Biochemist: What is the target?

Structural biologist: An archaeal sulfurtransferase of the TusA family. The site is a largely helical surface with adjoining loops.

Biochemist: The target sequence is: MVEVLDCKGMMCPMPIVQLAKKMRTMKVGDELELLSDDVGSREDVPSWCQRTGNQLVEAKESGGVFSYRIRKLK

The starting antibody Fv, with heavy (HC) and light (LC) chains each numbered sequentially, is: VH: QVQLKESGPGLVAPSQSLSITCTVSGFPFTDSLDNWIRQPPGKGLEWLGMINSRGKTSYNSALKSRLSITKDNSKSQVFLKMNSLQTDDTARYYCARRDYTEQSDSRKFYWGQGTLVTVSA VL: DIQMTQTTSSLSASLGDRVTISCRASHDIDGFLNWYQQKPDGTLKLLIYYADRLYSGVPSRFSGSGSGTDYSLTISNLEQEDVATYFCQQQYDSTYTFGGGTKLEIK

Predicted starting complex, target first:
């Protein structure tokens, strides 16, 4: 079961800040789903994953809501 | 090319309100994050606030009670209103924009030239 | 709010030098830091975002580094056009505070 981190209503960069905080509590191999309605997340989430060495498994958009499935690798 | 131009009153009396317009030209995207920043003469930059593509705002906490940022996408304009001006609000006021693209992996960021607002009796 | 400190307000260097400008945050900002250049005529440009990502069109002699509370902008092979004031800005919370700036001059 993938835990959902709901960051709808937050302005860039707050969804990424919440992602980083949540990832500190997770184990390597765990996944989460990040939800955002801030269009800046489209650039910021992949950039965060690349910078931190974590995997962006999937990115989806529907109805102005972006969904990112992220796996902790480090 | 995307260009930002601030238009403001120049001179304002103390206790009055400031209204500045940032006009964006040159084929901007509709999805943007728009910022207002000011710089008092001879001093550093002070972030005032921002408005995102959904109209949500965030403000400098020390100034929040005096600030309002709005926008009109149909005119490609962003507005700053600041109430209860004092002489230490004299500054060059800038707008700055992060444009979002659907297919770009590079950031698009633009500054206006700034407009001087002097608060004097 | 997160306070940003640039302890060096003015820096003088020679053409071709390597210079480093420091920026310290009052709280861990996890690399959510930008660098801006303000030319003497007042023109502002973004140089670096996410602490170490070079903005498009910025010369590769500019680089950013740092983590946690301590960040740096490095300019290698200093050129006359690099005479400017450099500002850091945190974007970790919803209030985007600037550092006080570091003025770079050529001696």
């Amino acid at each position: 079961m993938v835990e959902v981190l709901d960051c709808k209503g937050m302005m860039c960069p707050m969804p990424i800040v919440q992602l980083a905080k949540k990832m500190r509590t997770m184990k390597v191999g765990d996944e989460l789903e990040l939800l955002s309605d801030d269009v800046g997340s489209r650039e910021d989430v992949p950039s965060w994953c690349q910078r931190t060495g974590n995997q962006l498994v999937e990115a989806k958009e529907s109805g102005g809501v972006f969904s990112y499935r992220i796996r902790k690798l480090k | 090319q995307v260009q930002l131009k601030e238009s403001g009153p120049g001179l304002v009396a103390p206790s009055q309100s400031l209204s500045i317009t940032c006009t964006v030209s040159g084929f901007p995207f509709t999805d943007s994050l728009d910022n207002w920043i000011r710089q008092p003469p001879g001093k550093g930059l002070e972030w005032l606030g921002m408005i995102n593509s959904r109209g949500k705002t965030s403000y400098n906490s020390a100034l929040k009670s005096r600030l309002s940022i709005t926008k009109d996408n149909s005119k490609s304009q962003v507005f700053l209103k600041m109430n209860s001006l004092q002489t230490d609000d004299t500054a060059r006021y800038y707008c700055a924009r992060r444009d979002y693209t659907e297919q770009s992996d590079s950031r698009k960021f633009y500054w206006g030239q700034g407009t001087l607002v002097t608060v004097s009796a | 709010d997160i306070q940003m400190t640039q302890t060096t307000s003015s820096l003088s260097a020679s053409l071709g030098d390597r210079v480093t400008i420091s920026c310290r945050a009052s709280h861990d900002i996890d690399g959510f830091l930008n660098w801006y250049q303000q030319k003497p005529d007042g023109t502002l440009k973004l140089l670096i975002y996410y602490a170490d990502r070079l903005y498009s069109g910025v010369p590769s002699r500019f680089s950013g580094s740092g983590s946690g509370t301590d960040y740096s902008l490095t300019i290698s092979n200093l050129e006359q056009e690099d005479v400017a004031t450099y500002f850091c800005q945190q974007q970790y919370d919803s209030t985007y505070t600037f550092g006080g700036g570091t003025k770079l001059e050529i001696k």

Structural biologist: All structures and outcomes here are model predictions, unverified by measurement. Each trial modifies the best design so far, the reference.

Biochemist: Do HC R54S and R98D help or harm binding?

Structural biologist: They harm it greatly, by prediction. HC Arg54 only grazes the target, but Arg98 forms salt bridges with target Glu43 and Asp44, which an aspartate would probably repel. No reliable pose emerges.

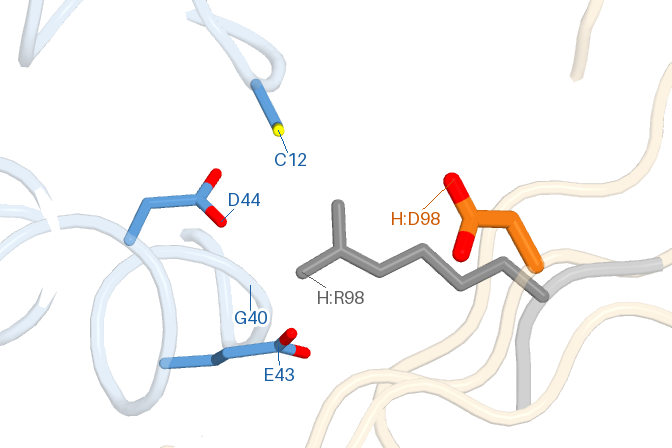
HC R98D overlaid on the reference pose near target Glu43 and Asp44, with the old side chain gray, the new orange and target residues blue. Dashes in these pictures mark polar contacts in a single prediction; the discussion ignores those that don't recur across predictions.

Biochemist: Would HC S58A and D105I mature affinity?

Structural biologist: Yes, predicted affinity rises, and both carry forward. HC position 58 still brushes target Met11 and position 105 still lacks steady contact, so neither directly explains it. Elsewhere, HC Arg54 gains a hydrogen bond to the target Asp37 backbone, while two other hydrogen bonds disappear.

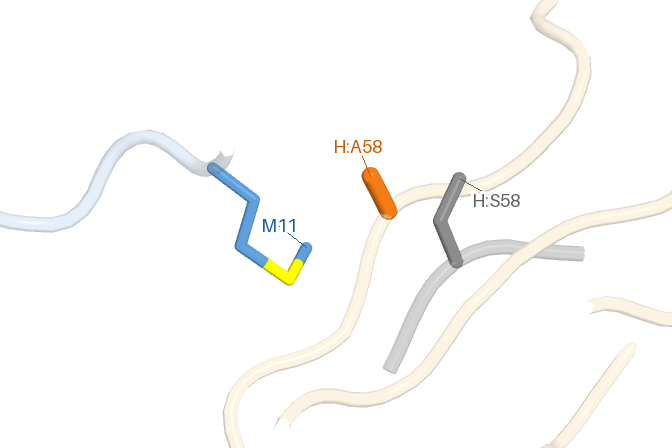
HC S58A beside target Met11.

Biochemist: Is binding diminished by HC F29S and S106K with LC Y96F?

Structural biologist: No, modelled binding is enhanced, making this the reference. HC position 29 stays out of contact, and Lys106 just reaches target Glu43. LC Phe96 packs against target Pro13 and Met14 as tyrosine does, suggesting that this nonpolar patch needs no hydroxyl.

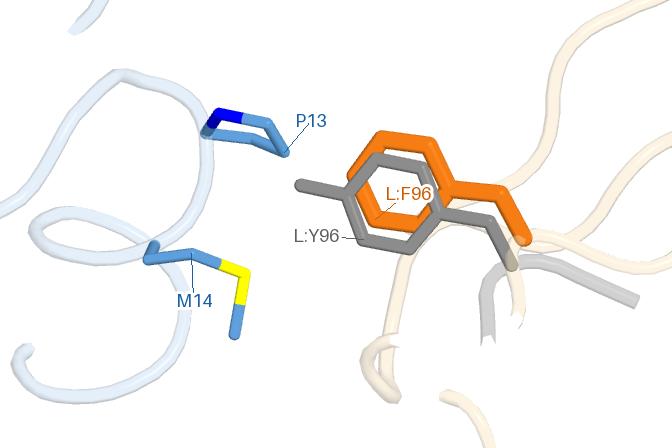
LC Y96F beside target Pro13 and Met14.

Biochemist: Do HC L33F and E102D with LC Y92D help or harm?

Structural biologist: They do severe predicted harm, leaving no dependable pose. LC Tyr92 rests on target Val17 and Lys21, a surface that short, charged aspartate probably covers poorly. HC Phe33 might also crowd target Met11 and Cys12.

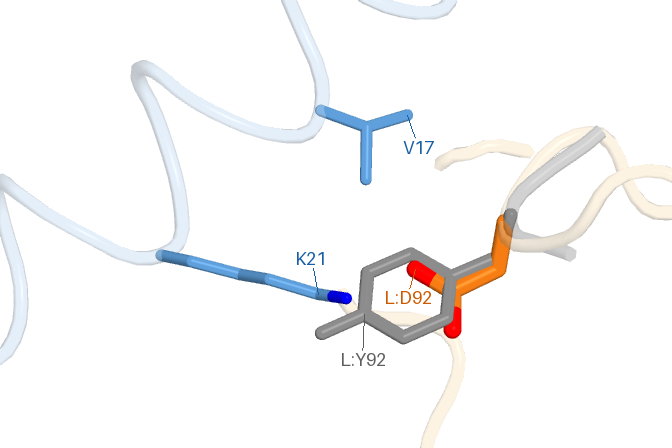
LC Y92D overlaid on the reference pose near target Val17 and Lys21.

Biochemist: Are HC Y100H and LC R53K affinity-maturing replacements?

Structural biologist: No, computed affinity erodes sharply. HC Tyr100 lies against target Val39 and Gly40, which the smaller, more polar histidine hardly reaches. LC position 53 gives up target Gln50 and Arg51, and HC Arg98 loses both salt bridges.

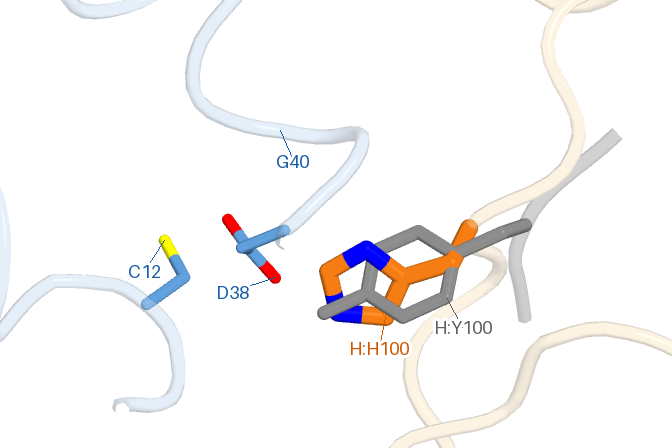
HC Y100H near target Cys12, Asp38 and Gly40, with the reference overlaid on the new pose.

Biochemist: Is binding diminished with LC D28G, F32M and Y50P?

Structural biologist: Yes, in the model. LC Gly28 forfeits the salt bridge to target Arg24, and Pro50 loses tyrosine's hold on target Asp44, Ser47 and Arg51. LC Met32 keeps hydrophobic contact with target Ile16 and Val17, so it may matter less.

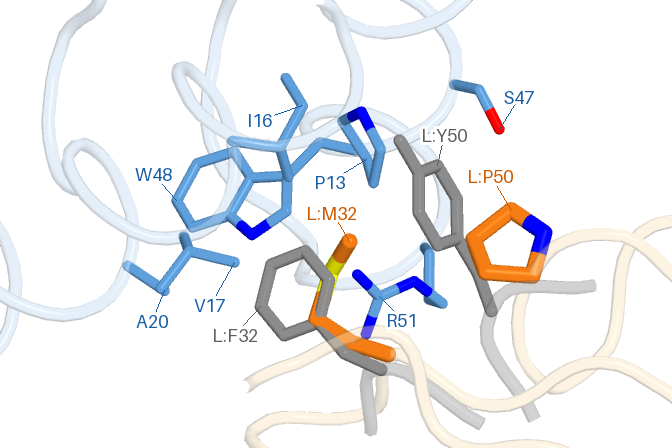
LC F32M and Y50P near target Ile16, Val17, Ser47 and Arg51.

Biochemist: Tell me whether HC R54S with LC F32N and Y50F helps or harms.

Structural biologist: It is expected to harm binding badly, and no credible pose remains. Polar LC Asn32 seems ill suited to phenylalanine's place against target Ile16, Val17 and Ala20. The replacements also remove groups that hydrogen-bond to target Asp37 and Asp44.

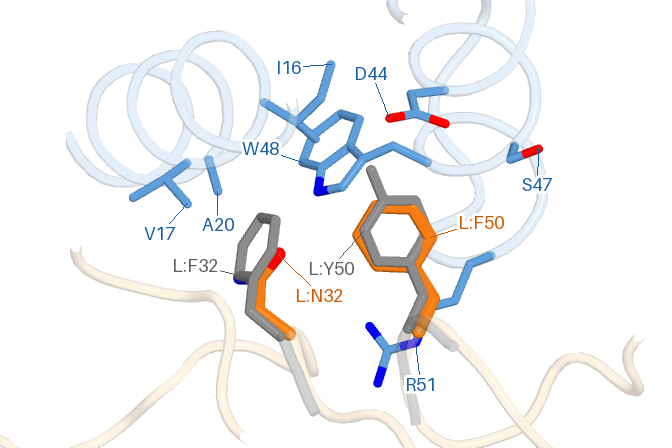
LC F32N and Y50F overlaid on the reference pose near target Ile16, Val17, Ala20 and Asp44.

Biochemist: Would HC R54T and R98K with LC G31D mature affinity?

Structural biologist: No, predicted affinity erodes. LC Asp31 gains a salt bridge to target Arg51, but HC Thr54 loses target Asp37, and HC Lys98 bridges neither target Glu43 nor Asp44. Arginine's reach and forked tip may matter beyond its charge.

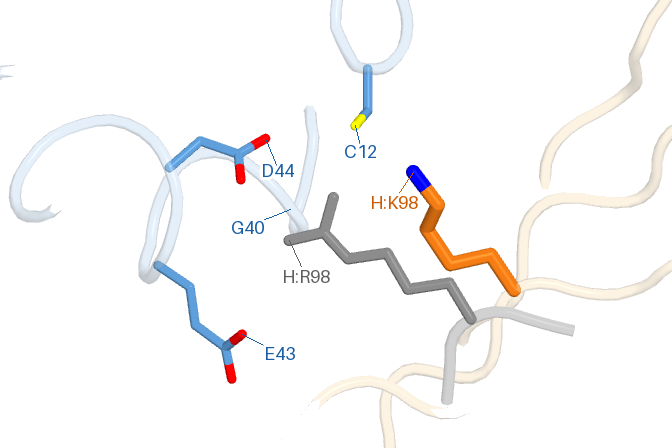
HC R98K near target Cys12, Glu43 and Asp44.

Biochemist: Do HC M50Y and K56Y with LC A51F diminish binding?

Structural biologist: Yes, drastically in the prediction, with no trustworthy pose. HC Met50 and Lys56 fit against target Met11, where rigid rings may be too bulky. LC Phe51 could likewise crowd target Arg51.

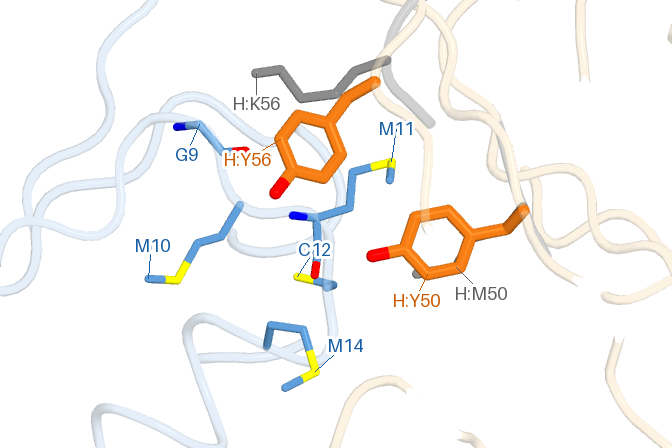
HC M50Y and K56Y overlaid on the reference pose around target Met11.

Biochemist: Do HC R107F with LC F32P and R53L help or harm?

Structural biologist: They harm modelled binding. HC Phe107 still touches target Glu43 but cannot replace arginine's salt bridges to it and Asp44. LC Pro32 trades target Ile16 and Ala20 for Pro13, and LC Leu53 loses the hydrogen bond to target Gln50.

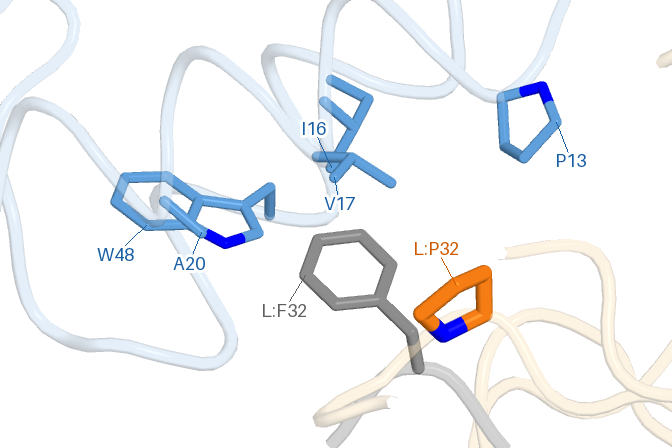
LC F32P near target Pro13, Ile16, Val17 and Ala20.

Biochemist: Would HC Y100F with LC G31D and R53T count as affinity-maturing?

Structural biologist: Yes, computed affinity matures, and this becomes the reference. HC Phe100 keeps target Val39 and Gly40 and adds Cys12 and Glu43. LC Asp31 again pairs with target Arg51, while LC Thr53 removes a positive charge beside it, plausibly easing repulsion. The hydrogen bonds to target Gln50 and Asp44 go, so they appear dispensable.

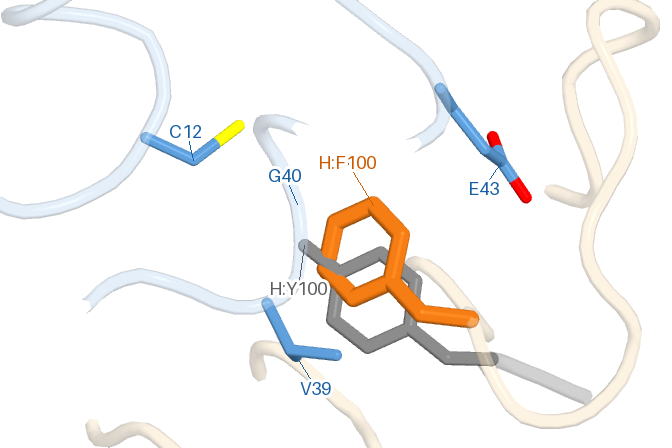
HC Y100F among target Cys12, Val39, Gly40 and Glu43.

Biochemist: Is binding diminished by HC F100I with LC F32Y and F96N?

Structural biologist: Yes, predicted binding falls steeply, without a convincing pose. All three phenylalanines cover largely nonpolar surface. HC Ile100 lacks the flat ring, and the LC replacements bring polar groups toward target Ile16 and Pro13. Any could be responsible.

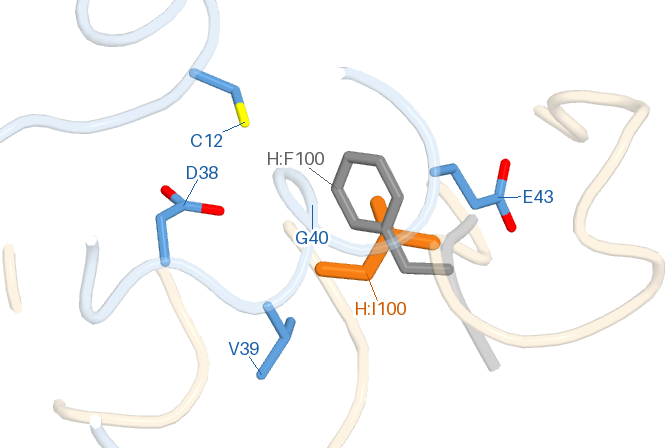
HC F100I near target Cys12, Val39, Gly40 and Glu43.

Biochemist: Does HC S104H with LC Y92S and D93R help or harm?

Structural biologist: It harms considerably, in the model. HC position 104 and LC position 93 have little contact before or after. LC Ser92 loses tyrosine's packing on target Val17 and Lys21, again suggesting that a large side chain belongs there.

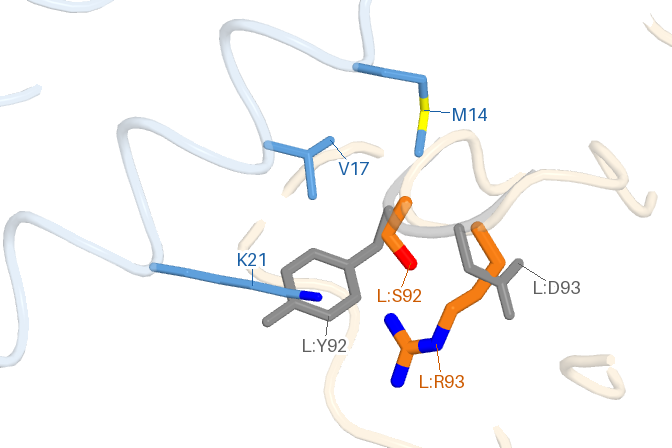
LC Y92S and D93R near target Met14, Val17 and Lys21.

Biochemist: Do HC M50Y, N52L and I105T mature affinity?

Structural biologist: No, expected affinity erodes heavily. HC Leu52 keeps contact with target Met11, but HC Tyr50 loses it. HC Ile105 by now sits against target Pro46 and Ser47, which the smaller, polar threonine abandons. HC Phe100 also loses some packing.

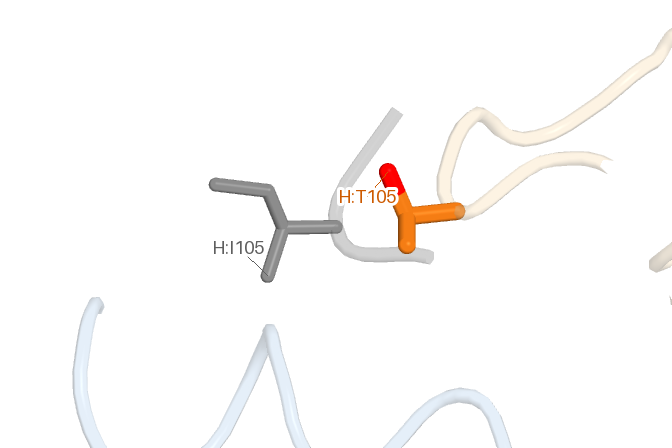
HC I105T with the reference overlaid on the new pose and no target residue close enough to draw.

Biochemist: Is binding diminished with HC P28S and Q103G plus LC Q91E?

Structural biologist: No, it is enhanced in the prediction, and these carry forward. None adds a contact itself, and HC Gly103 loses glutamine's packing on target Arg42. However, HC Glu102 and Lys108 gain salt bridges to target Arg42 and Glu43, respectively, and HC Ile105 reaches target Gln50. Glycine may let the third HC binding loop settle differently.

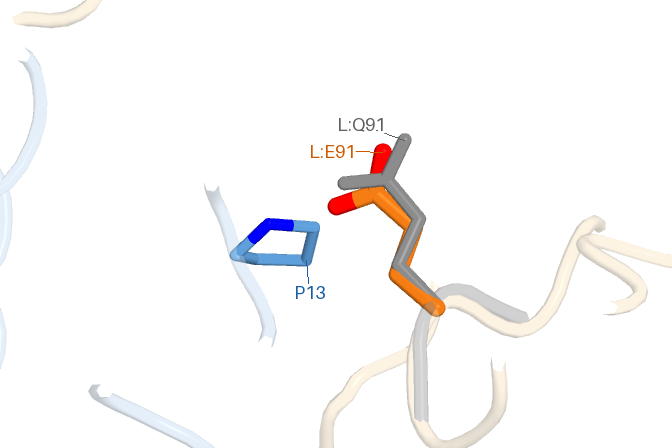
LC Q91E beside target Pro13.

Biochemist: Do HC N52Q and F100A with LC D31W help or harm?

Structural biologist: They harm predicted binding greatly, and the pose shifts. HC Gln52 gains a hydrogen bond to the target Met11 backbone, but HC Ala100 loses all the ring's packing. LC Trp31 touches target Arg51 without aspartate's salt bridge.

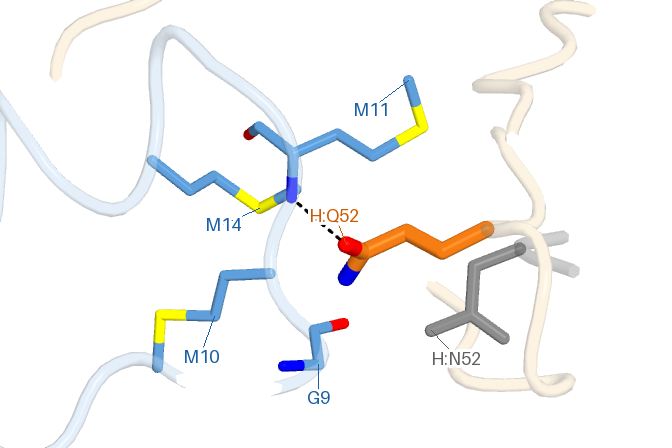
HC N52Q near target Met11 and Met14, with the reference overlaid on the new pose.

Biochemist: Which design ranks best overall?

Structural biologist: The reference formed by adding HC P28S, HC Q103G and LC Q91E. Its interface is confidently modelled, and its predicted binding far exceeds the starting design's.

Its sequence is: VH: QVQLKESGPGLVAPSQSLSITCTVSGFSSTDSLDNWIRQPPGKGLEWLGMINSRGKTAYNSALKSRLSITKDNSKSQVFLKMNSLQTDDTARYYCARRDFTEGSIKRKFYWGQGTLVTVSA VL: DIQMTQTTSSLSASLGDRVTISCRASHDIDDFLNWYQQKPDGTLKLLIYYADTLYSGVPSRFSGSGSGTDYSLTISNLEQEDVATYFCQQEYDSTFTFGGGTKLEIK

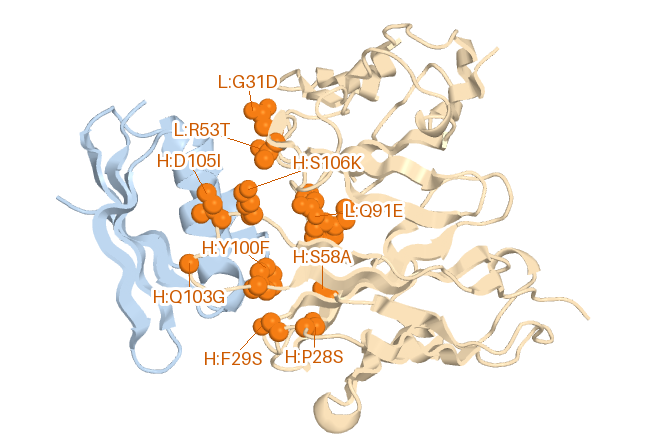
The final complex, with the target pale blue, the binder pale orange and side chains that differ from the start as orange spheres.

Biochemist: What does this target want from a binder?

Structural biologist: Every trial combines replacements, so individual preferences are inferences. The predictions favor aromatic rings on the largely nonpolar patches: HC Phe100 against target Cys12 and Gly40, LC Phe32 against target Ile16, Val17 and Ala20, LC Phe96 against target Pro13 and Met14, and LC Tyr92 against target Val17 and Lys21. Flexible HC Met50 and Lys56 suit target Met11, and hydrophobic HC Ile105 suits target Pro46.

They also favor complementary charges. HC Arg98 meets target Glu43 and Asp44, supported by HC Lys108, and HC Glu102 meets target Arg42. LC Asp28 and Asp30 face target Arg24, while LC Asp31 and Asp52 face target Arg51. HC Arg54 supplies a hydrogen bond to the target Asp37 backbone.

They disfavor replacing HC Arg98, even with lysine, putting bulky rings around target Met11, and exchanging the packing aromatics for smaller or more polar side chains.